# Mutating an antibody Fv against a Veg family protein

The target is a Veg family protein from Pumilibacteraceae. Every structure and outcome here is a computational prediction, untested by experiment.

Target sequence: MRKCAKSIDEVKDYVRNLVGSPLKISVNKGRKKIIRYSGSVLAVYPQVFTLKIADNKNLELLSCSYSDIICGDIKLSEATAR

Starting Fv: VH: QVQLQESGPGLVKPSETLSLTCTVSGGSISSKRAYYGWIRQPPGKGLEWIGSIDDDEDADYNPSLKSRVTISVDTSKNQFSLKMNSMTAADTAVYYCARTVVEFEKTSGGTTRIIKSYWGQGTLVTVSS VL: QSALTQPPSVSGAPGQRVAISCTGSSANLGYGTNVHWYQQLPRTAPKLLIYGSNKRPSGVPDRFSGSQSGTSASLVITGLQPEDEADYFCQSFDFTGFAVVFGTGTKVTVL

Co-folded model of the target and the binder:
Amino acid sequence: MRKCAKSIDEVKDYVRNLVGSPLKISVNKGRKKIIRYSGSVLAVYPQVFTLKIADNKNLELLSCSYSDIICGDIKLSEATAR
Amino acid sequence: QVQLQESGPGLVKPSETLSLTCTVSGGSISSKRAYYGWIRQPPGKGLEWIGSIDDDEDADYNPSLKSRVTISVDTSKNQFSLKMNSMTAADTAVYYCARTVVEFEKTSGGTTRIIKSYWGQGTLVTVSS
Amino acid sequence: QSALTQPPSVSGAPGQRVAISCTGSSANLGYGTNVHWYQQLPRTAPKLLIYGSNKRPSGVPDRFSGSQSGTSASLVITGLQPEDEADYFCQSFDFTGFAVVFGTGTKVTVL
């Protein structure tokens, strides 16, 4: 179902433009469980991008596909845009 | 031209609930990458962020106020609202609503991020018996 | 508790340069953070003056500039004008509390 789907290229540009910005990162872990992290975009690659996130007391890396944003499994929002 | 206007009572009794509404004109509250916030300023003092809600209705709150604050959106009226329970004299302040939008602009060197910020004029809320 | 620290006031004569500091911690003003600055003229709402630590919105004169290094940020006004007399607030995001934080505010007086 593709009612308002963004293109992969649009999402790549969006993610690239967020490099260096502090983010609130929402991750859908399934079964209606949404986990929120603070972090930033670390690197952008052709098929995936990586997030540098704080999980409790640890700094972790999360590897994500651009389709994760299109389907809403990952939401990136700028922390200081509020 | 986007404009914001706060509305609600200017006087609230201690222990009662404050209810404020911000009406957005000249633009849709459902716009993507938009953030709708409430900020207050006690007379003669600084700014304190109360909370914000985004275009997906995901809200964040100041941890010191979170237990008594709710921010919500009514898209049919193009409005967002603040409810704050258990008001005290310390809550006397000017209350502002604000809209922040993140836009991306293409340039010859790539894409640049632009932030646009819109504030209401503010409404004084006094908490007094 | 997590307010960013600013000097209460600074002053200068017309044409001079003034600078306003904004100091925080690594959790709210450090690597990976962005700082906004707001100008608040008397009896008016704040107006965004600088975003992303050093960028000016359309319509803001280039005598306003911002920078950030370490856990400090700075707003500089060159060529000070009488209409610059206002309160100035920095703003960042506190990653510990997931919250927007404002600075304590600085009153700029034009002599």

Numbering runs sequentially along each chain, rather than by an antibody scheme. Binder residues are labelled heavy or light.

At the start, heavy D54, D56, D58 and D60 in CDR-H2 form salt bridges with a basic patch of target K24, R36, K75 and R82. Heavy Y35 and T100, with light H36 and F93, hold the target's C-terminal stretch, S77 to R82. CDR-H3 reaches the target helix at Y14 and N17, while light F98 rests on the target strand from R36 to S38. This design is the first baseline, and each step starts from the current baseline.

## 1. Heavy S52W, heavy D60E, light S92H

These mutations are predicted to impair binding severely. In the baseline, heavy S52 lies against target R82, and heavy D60 pairs with target K24 and R82. Larger side chains may crowd this area, but the variant cannot be placed reliably, so its contacts are unknown.

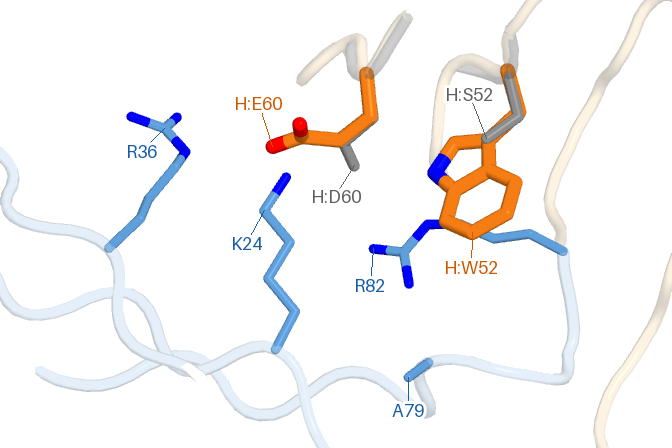
Heavy S52W and D60E laid onto the baseline pose near target K24 and R82, with old side chains gray, new ones orange and target residues blue. Here and below, any dashes link polar atoms that lie close in one sampled model; the text follows the consensus of the predictions, so the two can differ.

## 2. Heavy S52F, light F93M

The pair underperforms in silico. It alters the contacts of heavy S52 with target R82 and light F93 with target A79, and no dependable pose emerges to show which matters.

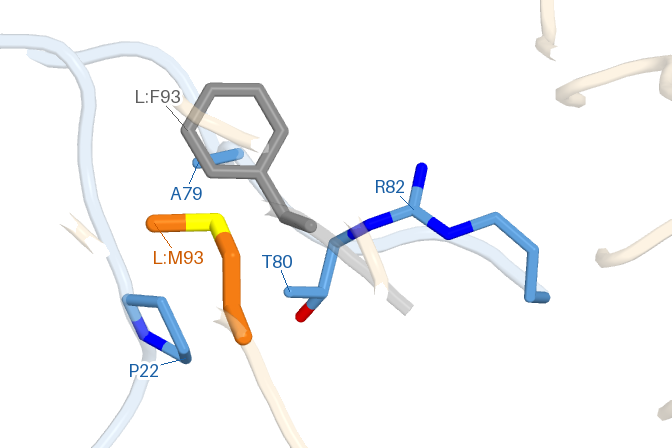
Light F93M near target P22, A79 and T80.

## 3. Heavy Y35G, heavy A59Y

Predicted affinity holds about level, and the baseline stays. Glycine gives up heavy Y35's packing and its hydrogen bond to the target E78 backbone, while heavy Y59 makes no lasting contact. The pose shifts and heavy D54 trades target K75 for R82, so rearrangement may offset the missing ring.

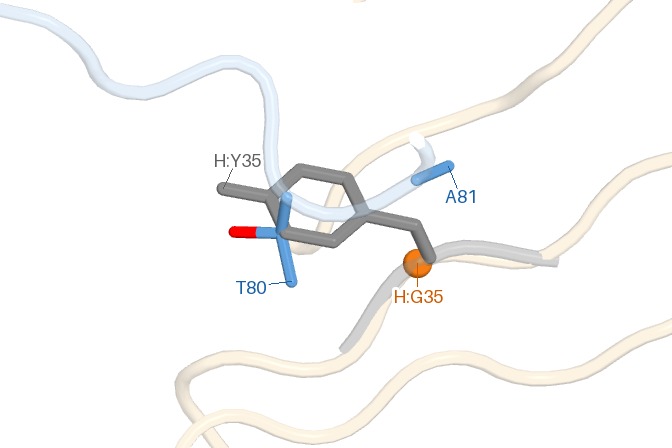
Heavy Y35G near target T80 and A81, with the old binder laid onto the new pose.

## 4. Heavy S117D, light F98W

This variant is a better predicted binder and becomes the baseline. Heavy D117 forms a salt bridge with target R82, where serine had no stable contact. Light W98 keeps target R36 and Y37 and exchanges S38 for K24. The pose shifts, costing heavy D58 its salt bridges. Either the new charge pair or the broader ring could explain the gain.

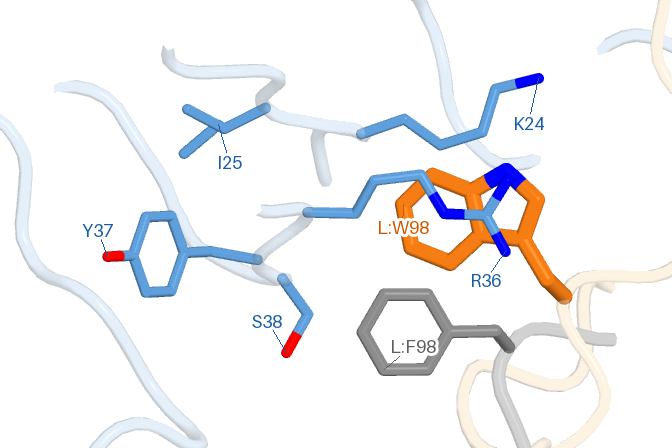
Light F98W beside target K24, R36, Y37 and S38.

## 5. Light H36Y, light F93Q

Predicted affinity falls sharply. Baseline light H36 sits against target T80, and light F93 against target K24, A79 and T80. Enlarging one ring and replacing the other with a polar amide may spoil that fit, though the variant's placement is too uncertain to tell.

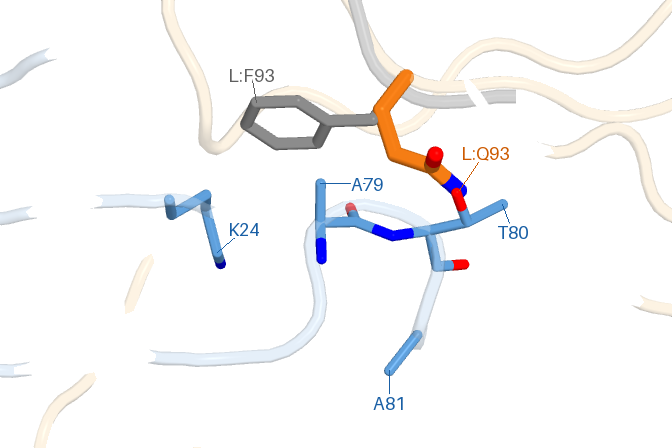
Light F93Q laid onto the baseline pose near target K24, A79 and T80.

## 6. Heavy Y35L, light F95L

The variant performs much like the baseline in silico and is not kept. It adopts a different pose: heavy L35 meets target T80 instead of S77, E78 and A81, and light L95 meets target P22 and G39 instead of S38 and A79. The leucines appear to find comparable packing elsewhere.

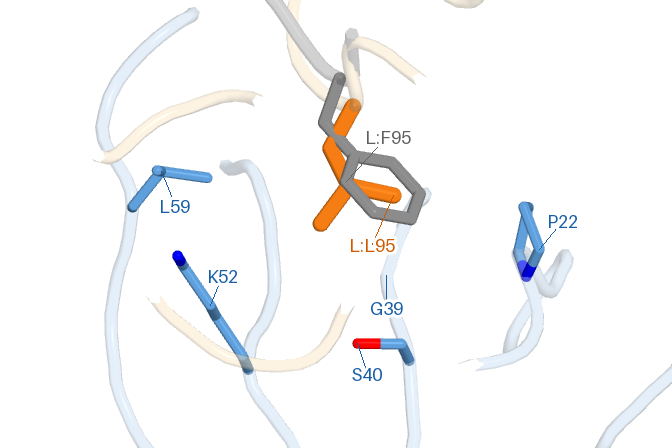
Light F95L near target P22 and G39, with the old binder laid onto the new pose.

## 7. Heavy F104Y, light Y31A

The pair is predicted to improve binding, and both mutations carry forward. Heavy Y104 still lies against target N17, and its added hydroxyl allows a hydrogen bond to target E78. Light position 31 has no lasting contact either way, making that bond the likelier, though unproven, cause.

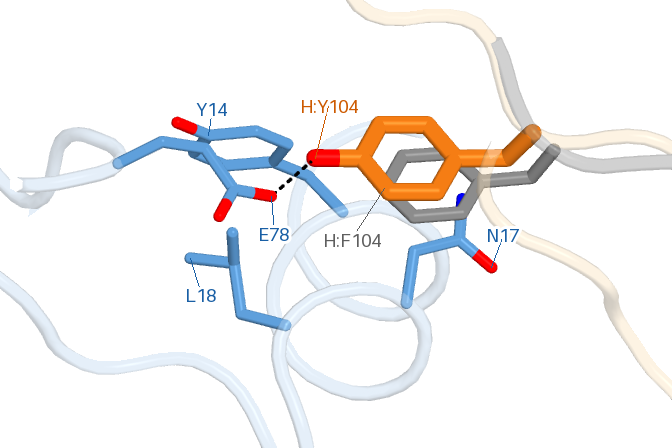
Heavy F104Y among target Y14, N17 and E78.

## 8. Heavy V102K, light H36L

This design is predicted to bind far worse. Heavy K102 keeps valine's contact with target E78 and adds a salt bridge, but light L36 loses histidine's contact with target T80. That loss, or the cost of confining a lysine, may outweigh the new charge pair.

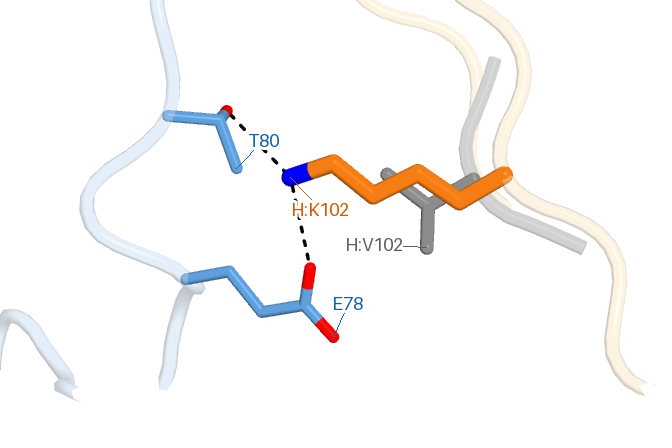
Heavy V102K near target E78 and T80.

## 9. Heavy E57V, heavy Y104H, light N34K

The result is a much poorer predicted binder. Heavy H104 hydrogen-bonds to the target N17 backbone rather than to E78. Light K34 retains target P22 but loses T80, and heavy position 57 stays unengaged. Either lost contact could contribute.

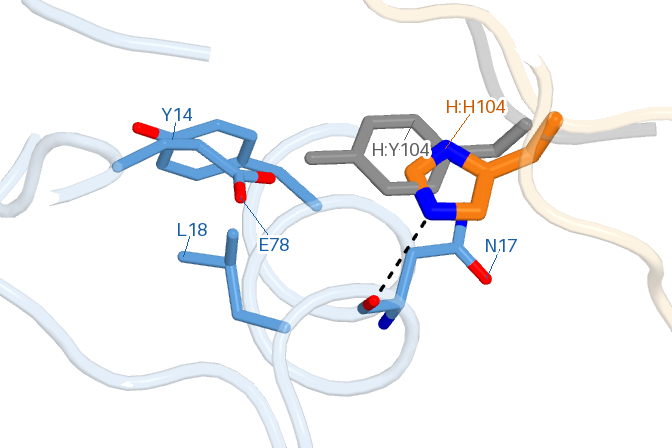
Heavy Y104H among target Y14, N17 and E78.

## 10. Heavy S52H, heavy Y118R

Predicted binding is essentially unchanged, so the baseline stands. Heavy H52 presses against target R82 and hydrogen-bonds to its backbone, where serine only grazes it. Heavy position 118 remains marginal. A ring can evidently fit at heavy 52, without a net benefit here.

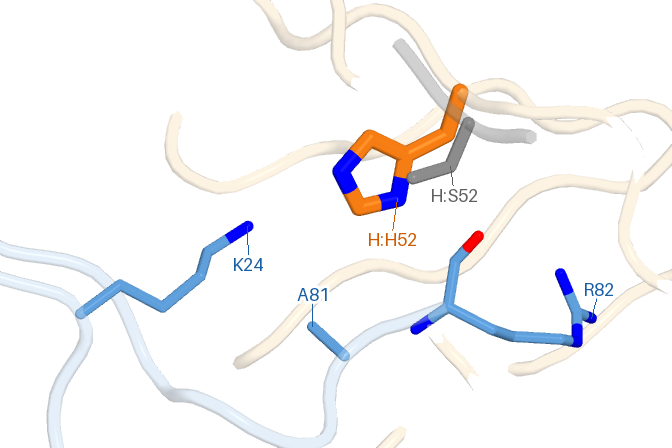
Heavy S52H near target K24, A81 and R82.

## 11. Heavy R33Y, heavy R113G

Computed affinity hardly moves, and neither mutation is kept. Heavy Y33 preserves the contact with target Y14. Heavy G113 gives up a salt bridge to target E78 and hydrogen bonds to target N17, V19 and S21. The contacts do not explain why this costs so little.

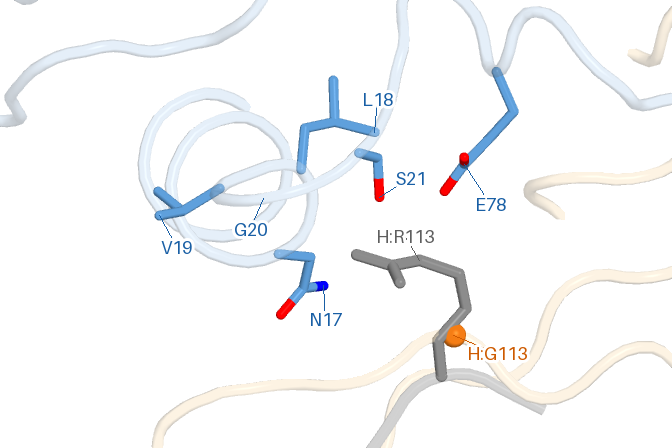
Heavy R113G near target N17, V19, S21 and E78.

## 12. Heavy G37N, heavy Y104F

Together these are predicted to impair binding. Heavy N37 gains packing and a backbone hydrogen bond at target R82, but heavy F104 loses the bond to target E78. This agrees with step 7 in suggesting that the hydroxyl matters.

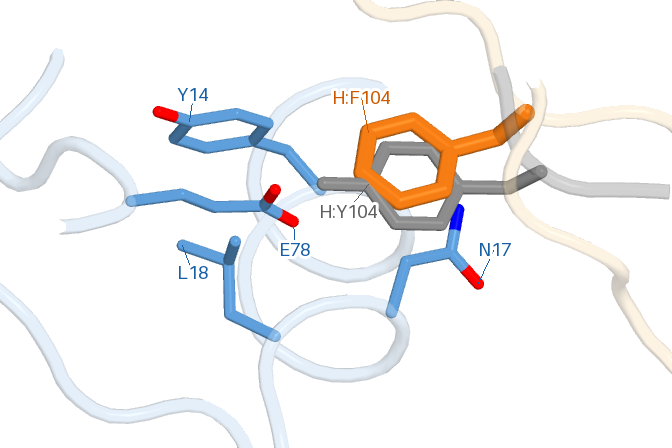
Heavy Y104F among target Y14, N17 and E78.

## 13. Heavy Y35L, light S92R

Predicted affinity falls. Heavy L35 touches target R82 in place of S77, E78 and A81. Light R92 finds no stable partner, and neighbouring light Q91 loses its hydrogen bond to the target T80 backbone. Since Y35L is tolerated in step 6, the arginine is suspect, although the background and pose differ.

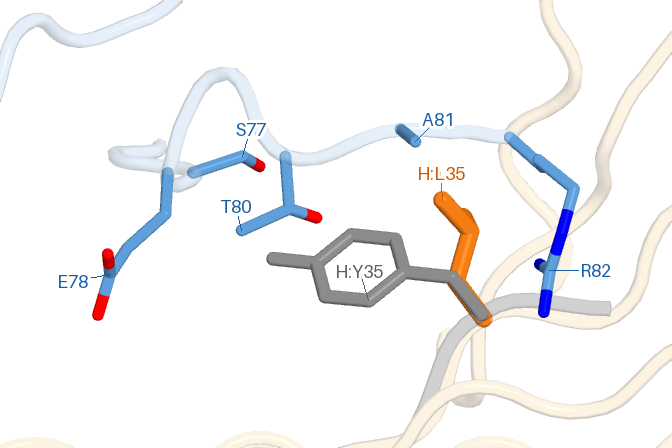
Heavy Y35L near target S77, E78, A81 and R82.

## 14. Light T33G, light F95N

The variant underperforms badly in silico. Light N95 loses the ring's contacts with target L23, S38 and A79, while light position 33 remains peripheral. The pose shifts, and light-chain hydrogen bonds to target T80 and R82 disappear. With leucine tolerated in step 6, light 95 plausibly needs a hydrophobic side chain.

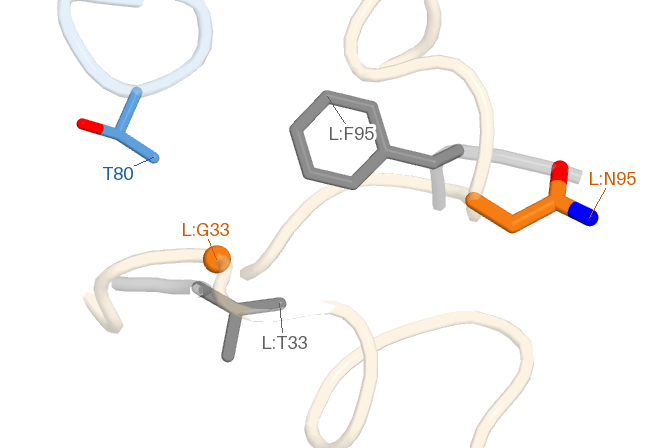
Light F95N and T33G with target T80, the old binder laid onto the new pose.

## 15. Heavy T111S, heavy R113F

This pair is predicted to bind about as well as the baseline and is set aside. Heavy S111 replaces packing against target N17 with a hydrogen bond. Heavy F113 exchanges arginine's polar network for contact with target T80, again suggesting that network is dispensable.

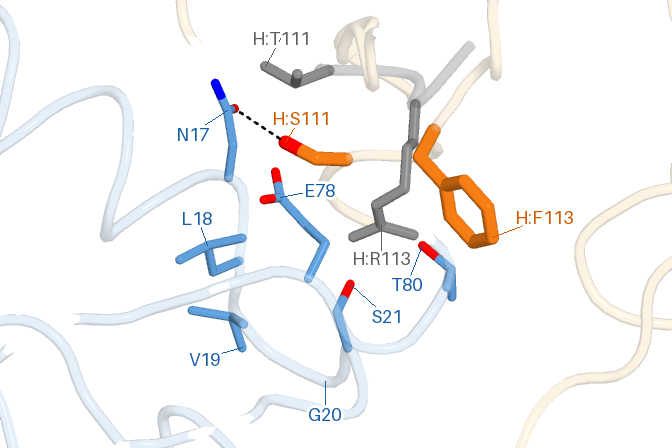
Heavy R113F and T111S near target N17, S21, E78 and T80.

## 16. Heavy S31A, heavy Y36N, light T33A

The combination outperforms the baseline in silico and replaces it. Neither heavy position holds the target before or after, and light A33 only brushes target P22 and T80. The effect is probably indirect: heavy Y35 now meets target R82, heavy D58 pairs with target R2, and light N34 gains a backbone hydrogen bond to target T80. No single mutation can be credited.

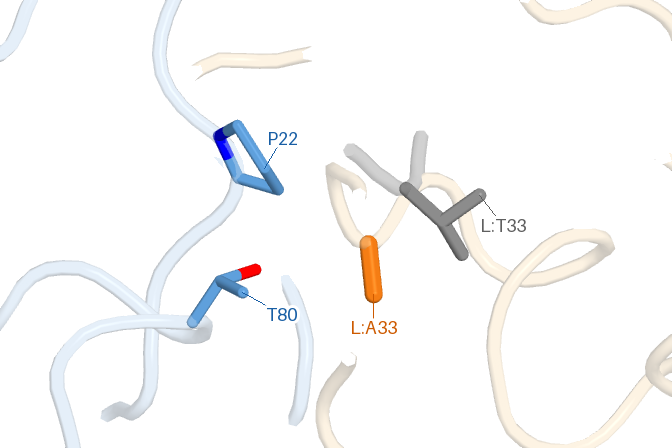
Light T33A near target P22 and T80.

## The resulting design

The best design comes from step 16 and carries heavy S31A, Y36N, F104Y and S117D with light Y31A, T33A and F98W. It is predicted to bind far better than the start, with moderate confidence in the modelled interface.

Final Fv: VH: QVQLQESGPGLVKPSETLSLTCTVSGGSISAKRAYNGWIRQPPGKGLEWIGSIDDDEDADYNPSLKSRVTISVDTSKNQFSLKMNSMTAADTAVYYCARTVVEYEKTSGGTTRIIKDYWGQGTLVTVSS VL: QSALTQPPSVSGAPGQRVAISCTGSSANLGAGANVHWYQQLPRTAPKLLIYGSNKRPSGVPDRFSGSQSGTSASLVITGLQPEDEADYFCQSFDFTGWAVVFGTGTKVTVL

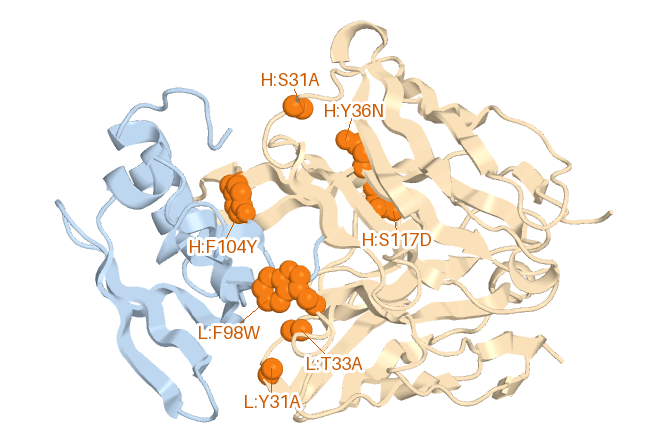
The whole final complex, with the target pale blue, the binder pale orange and side chains that differ from the start as orange spheres.

## What this target wants

The predictions favor acidic side chains facing the target's basic residues: heavy D54, D56 and D58 at target K75, heavy D60 at target K24 and R36, and heavy D117 at target R82. They also favor tyrosine at heavy 104, lying on the target helix while hydrogen-bonding to target E78. Hydrophobic rings at light 93, 95 and 98 cover the surface around target K24, Y37 and A79, while light N34 and H36 hold target T80.

Heavy 33 and 113 tolerate substitution, as does heavy 35 in some settings. The predictions disfavor designs that replace light H36 or F93, make light 95 polar, enlarge light S92 or drop the heavy Y104 hydroxyl. Because mutations always come in groups, each preference is an inference, and an added salt bridge or hydrogen bond does not guarantee better predicted binding.